Mutating a nanobody against a STAS domain-containing protein

The target is a STAS domain-containing protein, possibly just one domain of it: MVDLTLGSTANRDEVMDLFSKIKDAFAAGQDIKLDASAAEDMSPILAQVILSAGRTASDSGHGFTLVSPSPAMIDAFQGYGLFADLMTIPME

The starting nanobody, numbered sequentially rather than by an antibody scheme: QVQLQESGGGLVQAGGSLRLSCAASGRTISDYNMGWFRKAPGKEREFVAAITWFFDVPYYADSVKGRFAFSRDNAKNTVYLQMNSLKPEDTAVYYCVANEAGSGSIRREESYDYWGQGTQVTVSS

The two are predicted to dock like this:
């Protein structure tokens, strides 16, 4: 189990860091919990990384769970037209 | 929409190596999970390996783990299966496969919409 945390914002370097951590966890055969309670901004690239992680986990049989996604995160996905895609990811 | 063409099959002695290639056309492979299945005479098709879209994480059947290495070259729109320490049991027609992310388990043949024609690999004892 790998526990990851989203900050309130994420610049390009932070998004790439998240990408690398998710990739490493999948390569190690580990499940992921991503705490999204602090998220205030959601760039399109960060949204893509999160959605891609959910799809990869489903396709490969790994666990990927969003923990306490913030209202701001949910609003951002709705604004991108990606709410239905977000709801395919398990949440706690 | 995506067409897949395998190459690199052939006859090899046990313990030898082969490198299979699968060139894609029509669409870029960066958006697809890619995989290999094989069919031996008298047996069902079986999963060999897959590599996930976006994160490029490879997965292998237990029978080939440690001997086969799967890789993706997005610039050439091609994936490769390096097969080392080949055994007579690896003799089969090898099929390159692809599906869109989210279409189902990468290990199940039913999840793949796109299939190549196959390339024969024969391993002599």
């Amino acid at each position: 189990m790998v526990d990851l945390t989203l900050g309130s914002t994420a610049n390009r370097d932070e998004v790439m860091d998240l990408f690398s951590k998710i990739k490493d966890a999948f390569a190690a055969g580990q499940d992921i919990k991503l705490d999204a309670s602090a998220a205030e901004d959601m760039s399109p690239i960060l949204a893509q990384v999160i959605l891609s992680a959910g799809r990869t986990a489903s396709d490969s049989g790994h666990g990927f769970t969003l923990v306490s996604p913030s209202p701001a995160m949910i609003d951002a996905f709705q604004g991108y037209g990606l709410f239905a895609d977000l709801m395919t990811i398990p949440m706690e | 929409q995506v067409q897949l063409q395998e190459s690199g099959g052939g006859l090899v002695q046990a313990g030898g190596s082969l490198r299979l290639s699968c060139a894609a056309s029509g669409r870029t492979i960066s958006d697809y999970n890619m995989g290999w299945f094989r069919k031996a005479p008298g047996k069902e098709r079986e999963f060999v390996a897959a590599i996930t879209w976006f994160f490029d994480v490879p997965y292998y059947a237990d029978s080939v783990k440690g001997r086969f290495a799967f890789s993706r070259d997005n610039a050439k729109n091609t994936v490769y299966l390096q097969m080392n320490s080949l055994k007579p049991e690896d003799t089969a027609v090898y099929y390159c496969v692809a599906n869109e992310a989210g279409s189902g388990s990468i290990r199940r043949e039913e999840s793949y919409d796109y299939w190549g024609q196959g390339t024969q690999v024969t391993v002599s004892s």

All structures and binding outcomes here are computed predictions, not measurements.

Q: Does the F55L+Y59Q variant hold on to the target more tightly?

A: Seemingly not; its predicted grip loosens greatly. In the starting binder's CDR2 loop, F55 nestles among target F19, I22, K23, F26, S52, A53 and T56, while Y59 lies against target S60 and hydrogen-bonds to H62. The variant cannot be placed reliably on the target. Losing both aromatic rings probably costs packing, though their shares cannot be separated.

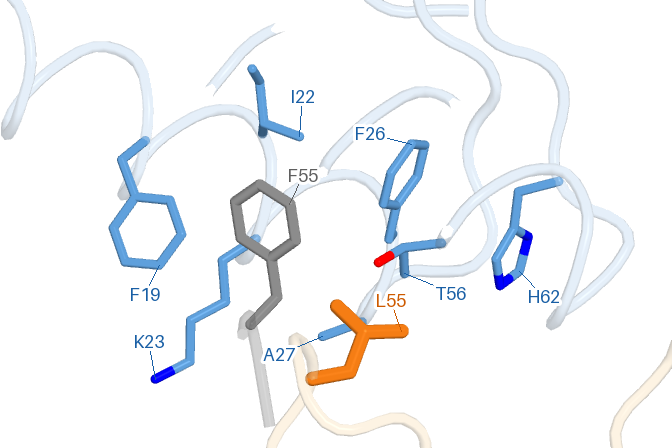
F55L near target F19, I22, K23 and F26, with the old side chain gray, the new one orange and target residues blue. Each close-up shows one of several predicted models, with close polar atoms joined by dashes; the text follows the consensus of the predictions, so the two can differ.

Q: Could you tell me whether N99K makes the starting design a weaker binder?

A: Not weaker; it is predicted to be stronger, in fact. Binder N99, in CDR3, has no lasting contact with the target, whereas the longer, positively charged lysine forms a salt bridge with target D59. That pairing apparently outweighs a lost hydrogen bond from binder R107 to the backbone of target S60. This becomes the best design so far, on which further mutations are made.

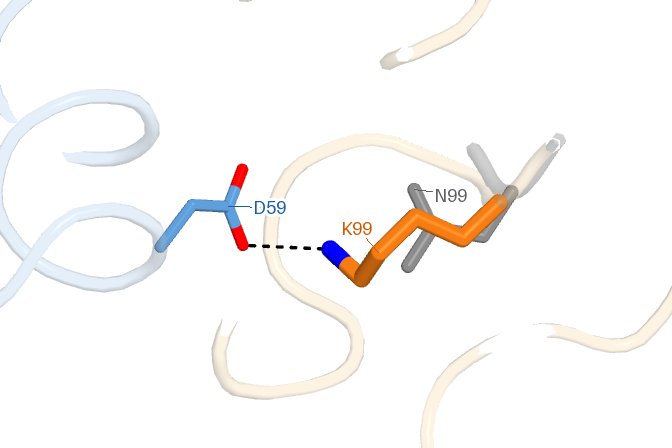
N99K beside target D59.

Q: Does F54L+D56Y leave the binder's affinity intact?

A: No, predicted affinity drops sharply. Binder F54, in CDR2, rests against the target's helical residues F19, Q48, V49 and S52, while binder D56 only grazes target K23. No dependable binding arrangement emerges for the variant. Leucine may cover too little of that patch, although the bulky new tyrosine could also interfere.

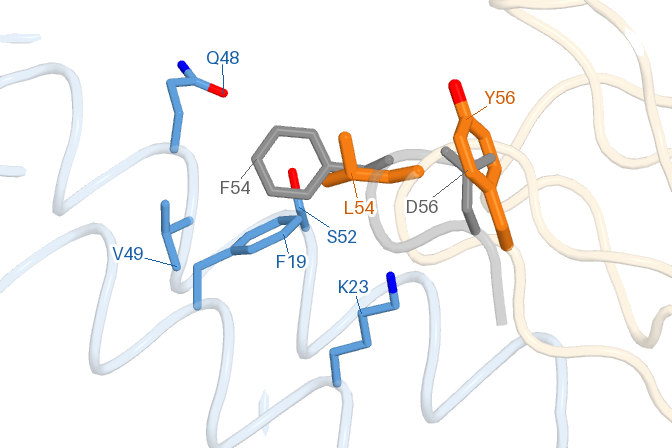
F54L+D56Y with target F19, K23, Q48, V49 and S52.

Q: Quick check on S105N: gain, loss, or wash?

A: A wash, as modelled. Binder S105, in CDR3, brushes target D59, and asparagine makes similarly faint contact with target D59, S60 and G61. Exchanging small polar side chains at this fringe seems to matter little. The best design so far still carries only N99K.

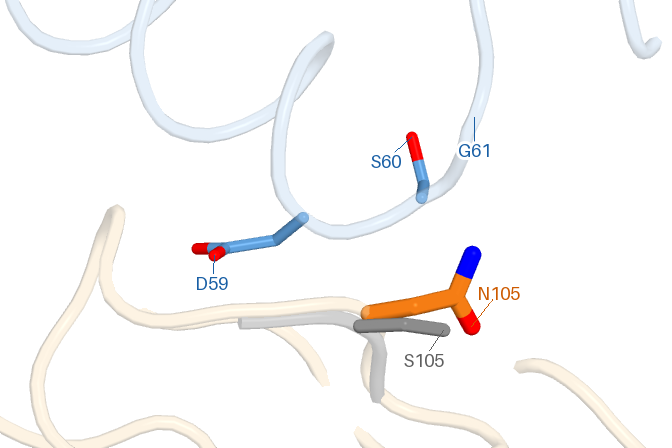
S105N beside target D59, S60 and G61.

Q: Does Y59I+G102L give the binder a tighter hold?

A: Seemingly not; the computed hold is far looser. Binder Y59 lies against target S60 and H62, and binder G102, in CDR3, makes a backbone hydrogen bond to target D59. The variant's placement is uncertain. Isoleucine lacks tyrosine's flat ring, and leucine may crowd or reshape a loop that suits glycine; either could be responsible.

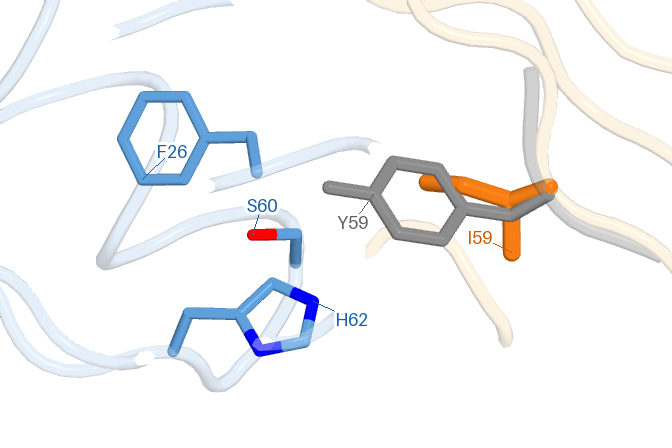
Y59I laid onto the earlier design's pose, with target F26, S60 and H62.

Q: I was wondering, does F54N make this a weaker binder?

A: Yes, a much weaker one in the prediction. Asparagine touches and hydrogen-bonds to target S52 but gives up the ring's contacts with target F19, Q48 and V49. Binder W53 also leaves target R55, and binder F55 loses its backbone hydrogen bond to target K23. A new polar bond seems poor compensation for broad hydrophobic contact.

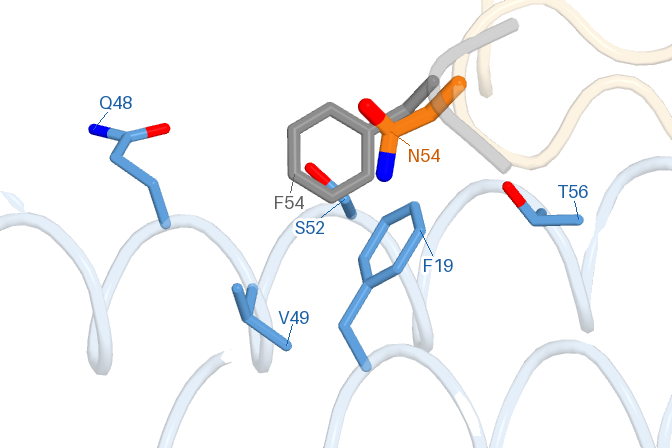
F54N with target F19, Q48, V49 and S52.

Q: Does T52A leave affinity intact?

A: No, computed affinity drops. Binder T52, in CDR2, fits against target T56, which alanine hardly reaches, and binder W53 loses its contact with target R55. Threonine's extra bulk probably fills a small space and helps position the loop, so T52 stays.

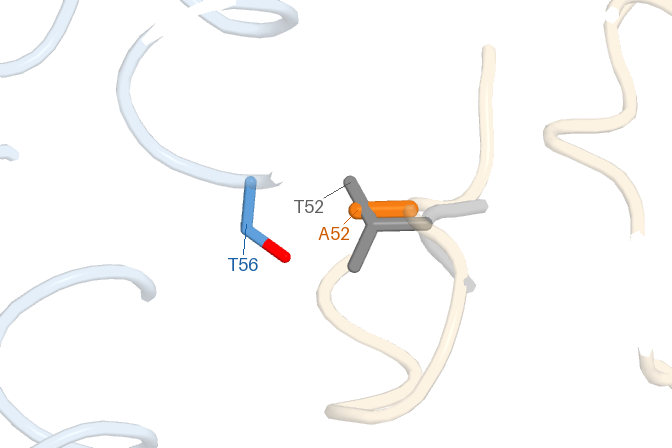
T52A beside target T56.

Q: And F54L+G104L: gain, loss, or wash?

A: A large predicted loss. Binder F54 covers the patch around target F19 and V49, while binder G104, in CDR3, only skims target D59. There is no trustworthy model of the new contacts. Both designs containing F54L fare badly, which casts suspicion on it, but neither tests it alone.

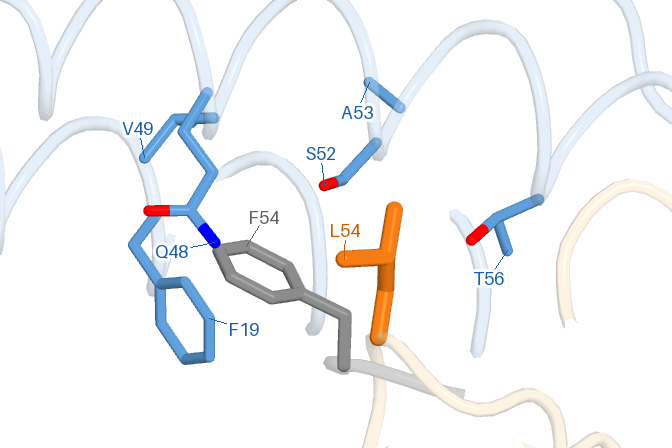
F54L laid onto the earlier design's pose, with target F19, Q48, V49 and S52.

Q: Does the F54I variant grip the target more tightly?

A: Seemingly not; its modelled grip weakens greatly. Isoleucine keeps contact with target F19 and S52 but misses Q48 and V49, and the backbone hydrogen bond between binder F55 and target K23 disappears. Being hydrophobic is apparently not enough here: phenylalanine's reach and flat shape seem to matter too.

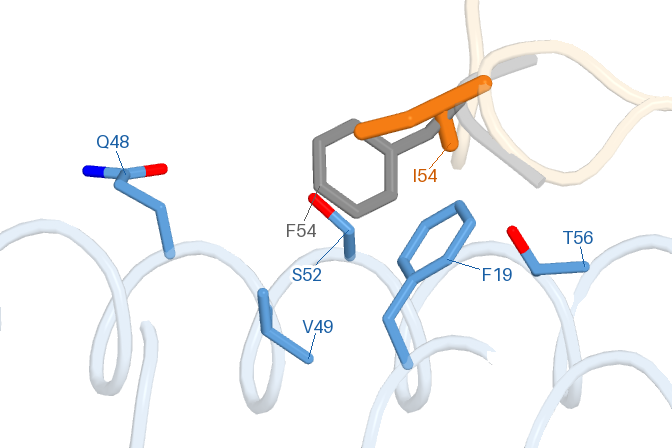
F54I with target F19, Q48, V49 and S52.

Q: Might you tell me whether F55V+A101N weakens the binder?

A: Yes, it is expected to bind far more weakly. Binder F55 spans the target's helical surface from F19 and F26 across to A53 and T56, and binder A101, in CDR3, leans on target R55. The variant finds no convincing position. Valine is probably too short for that span, though the asparagine may contribute.

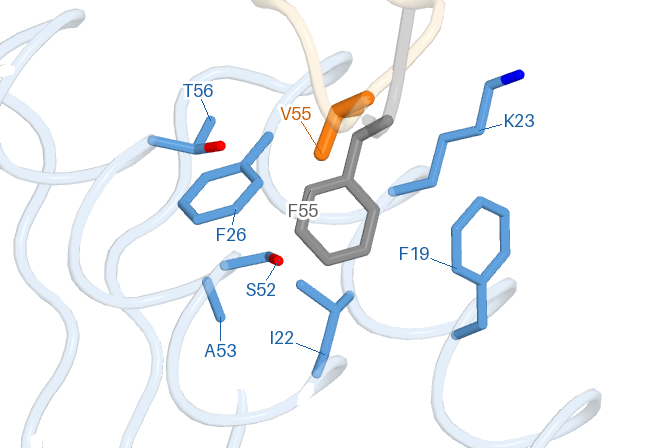
F55V laid onto the earlier design's pose, with target F19, F26, A53 and T56.

Q: Is affinity intact after W53L+F55H?

A: No, predicted affinity falls steeply. Binder W53, in CDR2, lies against target S52 and R55, next to the pocket holding binder F55. The variant's contacts cannot be assigned with confidence. Histidine keeps a ring, but a smaller, more polar one that may suit this largely hydrophobic pocket poorly. The part played by W53L is unresolved.

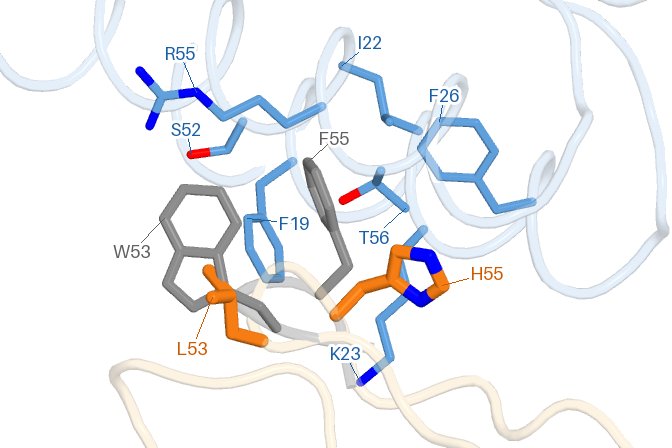
W53L+F55H laid onto the earlier design's pose, with target F19, F26, S52 and R55.

Q: Quick sanity check on P58T+A101P: gain, loss, or wash?

A: A predicted gain. Binder position 58, in CDR2, has no persistent target contact before or after, and proline at 101 leans on target R55 just as alanine does. The contacts do not explain the improvement. Proline might stiffen CDR3 usefully, or its removal might relax CDR2. Both mutations join N99K in the best design so far.

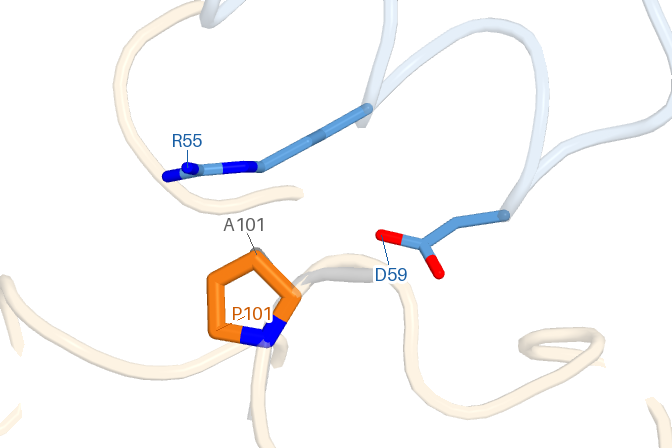
A101P with target R55 and D59.

Q: Does F54W+F55M hold the target more tightly?

A: Seemingly not; the predicted hold is much looser. Tryptophan gives up target Q48 and reaches I22 and A53, formerly contacts of binder F55. Methionine keeps only target F19, I22 and K23, without the backbone hydrogen bond. Binder W53 and V57 also part from target R55 and A27, respectively. A larger ring beside a flexible chain appears unable to replace the paired phenylalanines.

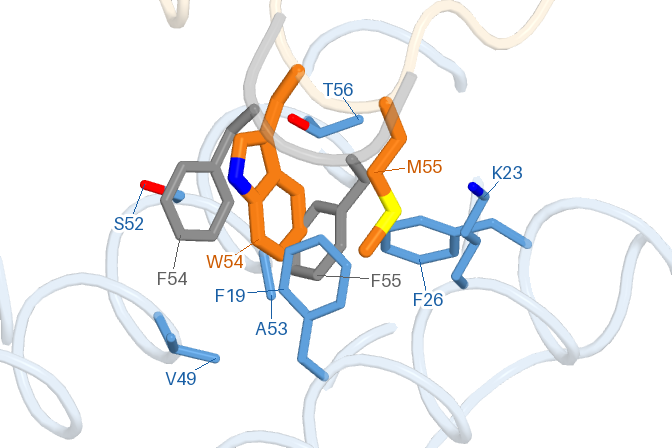
F54W+F55M with target F19, K23, F26, V49 and A53.

Q: I was wondering whether K99N+P101G makes a weaker binder of it?

A: Yes, a weaker one, as computed. The salt bridge to target D59 goes, and glycine trades proline's contact with target R55 for a slight touch on D59. Binder I106 also slips off target S60. Binder S103 and G104 gain backbone hydrogen bonds to target D59, and binder R107 regains its bond to target S60, but these apparently fall short. K99 and P101 stay.

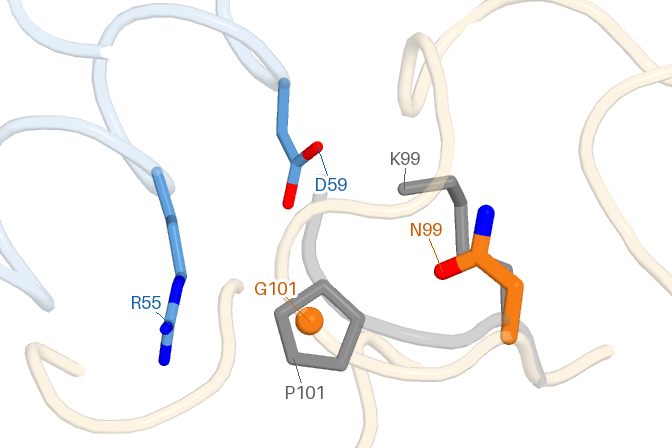
K99N+P101G with target R55 and D59.

Q: Does W53N+S105N leave affinity as it is?

A: No, predicted affinity actually increases. Binder N53 gives up tryptophan's contacts with target S52 and R55 and just grazes T56, while position 105 still only brushes target D59. Binder R107 recovers its hydrogen bond to the backbone of target S60, and binder V57 loses target A27. These shifts do not clearly explain the gain. S105N alone is neutral in an earlier design, which points tentatively to W53N or the combination. Both are carried into the best design so far.

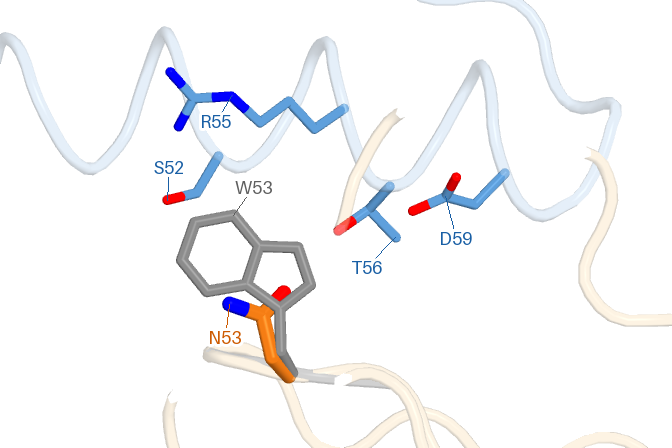
W53N with target S52, R55, T56 and D59.

Q: K99N+P101G on this new background: gain, loss, or wash?

A: A predicted loss, and this time a large one. The salt bridge to target D59 disappears again, and glycine only skims target R55 and D59. Binder F54 shifts from target F19 and V49 toward R55, and binder F55 loses its backbone hydrogen bond to target K23. Together, K99 and P101 may help keep CDR2 seated.

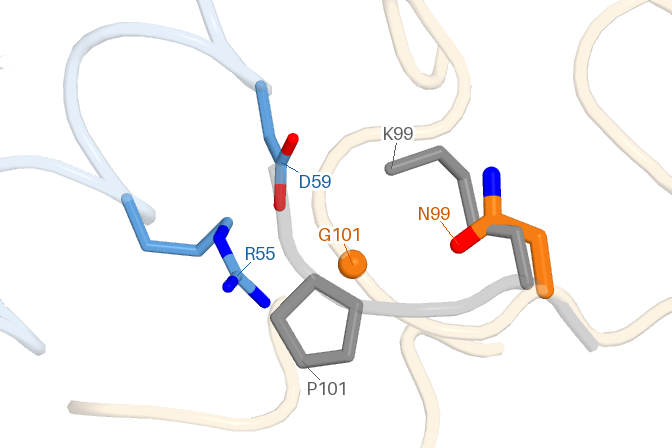
K99N+P101G beside target R55 and D59.

Q: Does the F54Y+F55S variant cling more tightly?

A: Seemingly not; its computed grip is far weaker. Binder F54 here contacts target F19, V49 and S52, with binder F55 filling the neighboring pocket. No reliable complex is obtained for the variant. Serine would probably leave that pocket mostly empty, and tyrosine adds a hydroxyl near nonpolar surface, though neither effect is isolated.

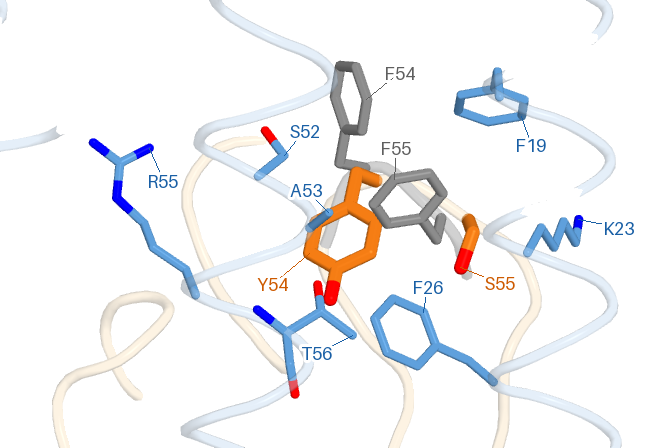
F54Y+F55S laid onto the earlier design's pose, with target F19, K23, F26 and S52.

Q: Could you tell me if Y59V+R107F makes the binder weaker?

A: Yes, much weaker by prediction. Binder Y59 touches and hydrogen-bonds to target S60 and H62, whereas valine keeps no stable contact. In CDR3, phenylalanine cannot supply arginine's hydrogen bond to the backbone of target S60. Farther off, binder F54 loses target F19 and V49, and binder F55 its bond to target K23, suggesting that loosening this polar edge unsettles the hydrophobic center.

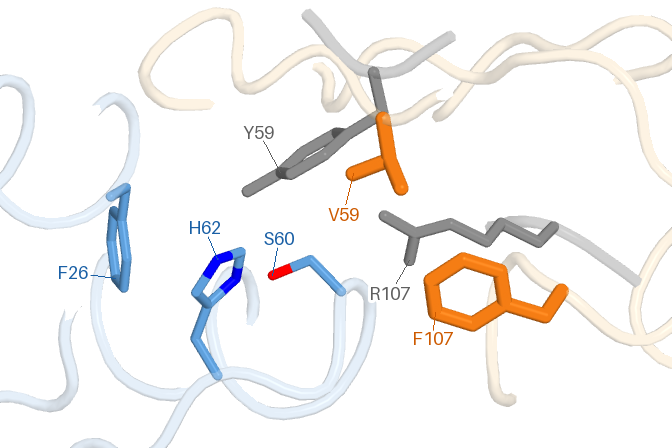
Y59V+R107F with target F26, S60 and H62.

Q: Which design comes out best overall?

A: The one carrying W53N+P58T+N99K+A101P+S105N. It is predicted to bind far better than the starting nanobody, and its interface is modelled with confidence.

Its sequence: QVQLQESGGGLVQAGGSLRLSCAASGRTISDYNMGWFRKAPGKEREFVAAITNFFDVTYYADSVKGRFAFSRDNAKNTVYLQMNSLKPEDTAVYYCVAKEPGSGNIRREESYDYWGQGTQVTVSS

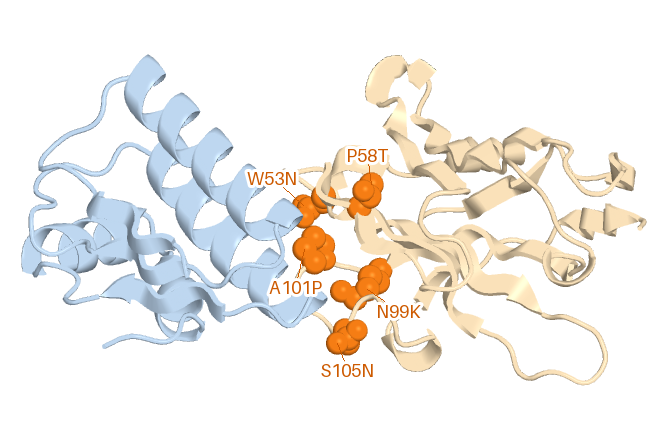
The whole final complex, with the target pale blue, the binder pale orange and side chains that differ from the start as orange spheres.

Q: What does this target want from a binder?

A: The predictions favor paired phenylalanines in CDR2: F54 against target F19, V49 and S52, and F55 in the pocket lined by target F19, I22, K23, F26, A53 and T56. Beside them, they favor threonine over alanine at binder position 52, against target T56. The best design also keeps V57 on target F26, and Y59, whose ring and hydroxyl suit target S60 and H62.

They also favor a positive side chain at binder position 99 to pair with target D59, which is further held by hydrogen bonds from binder N33 in CDR1 and the backbone of G102 and I106. Binder P101 rests on target R55 and binder R107 bonds to the backbone of target S60, though neither is tested alone. A large ring at binder position 53 appears dispensable.

The predictions argue against smaller side chains at binder position 54, whether polar or aliphatic, and against giving up K99 and P101 together. Replacing binder F55 or Y59 also looks best avoided: every such design fares far worse, although each carries a second mutation.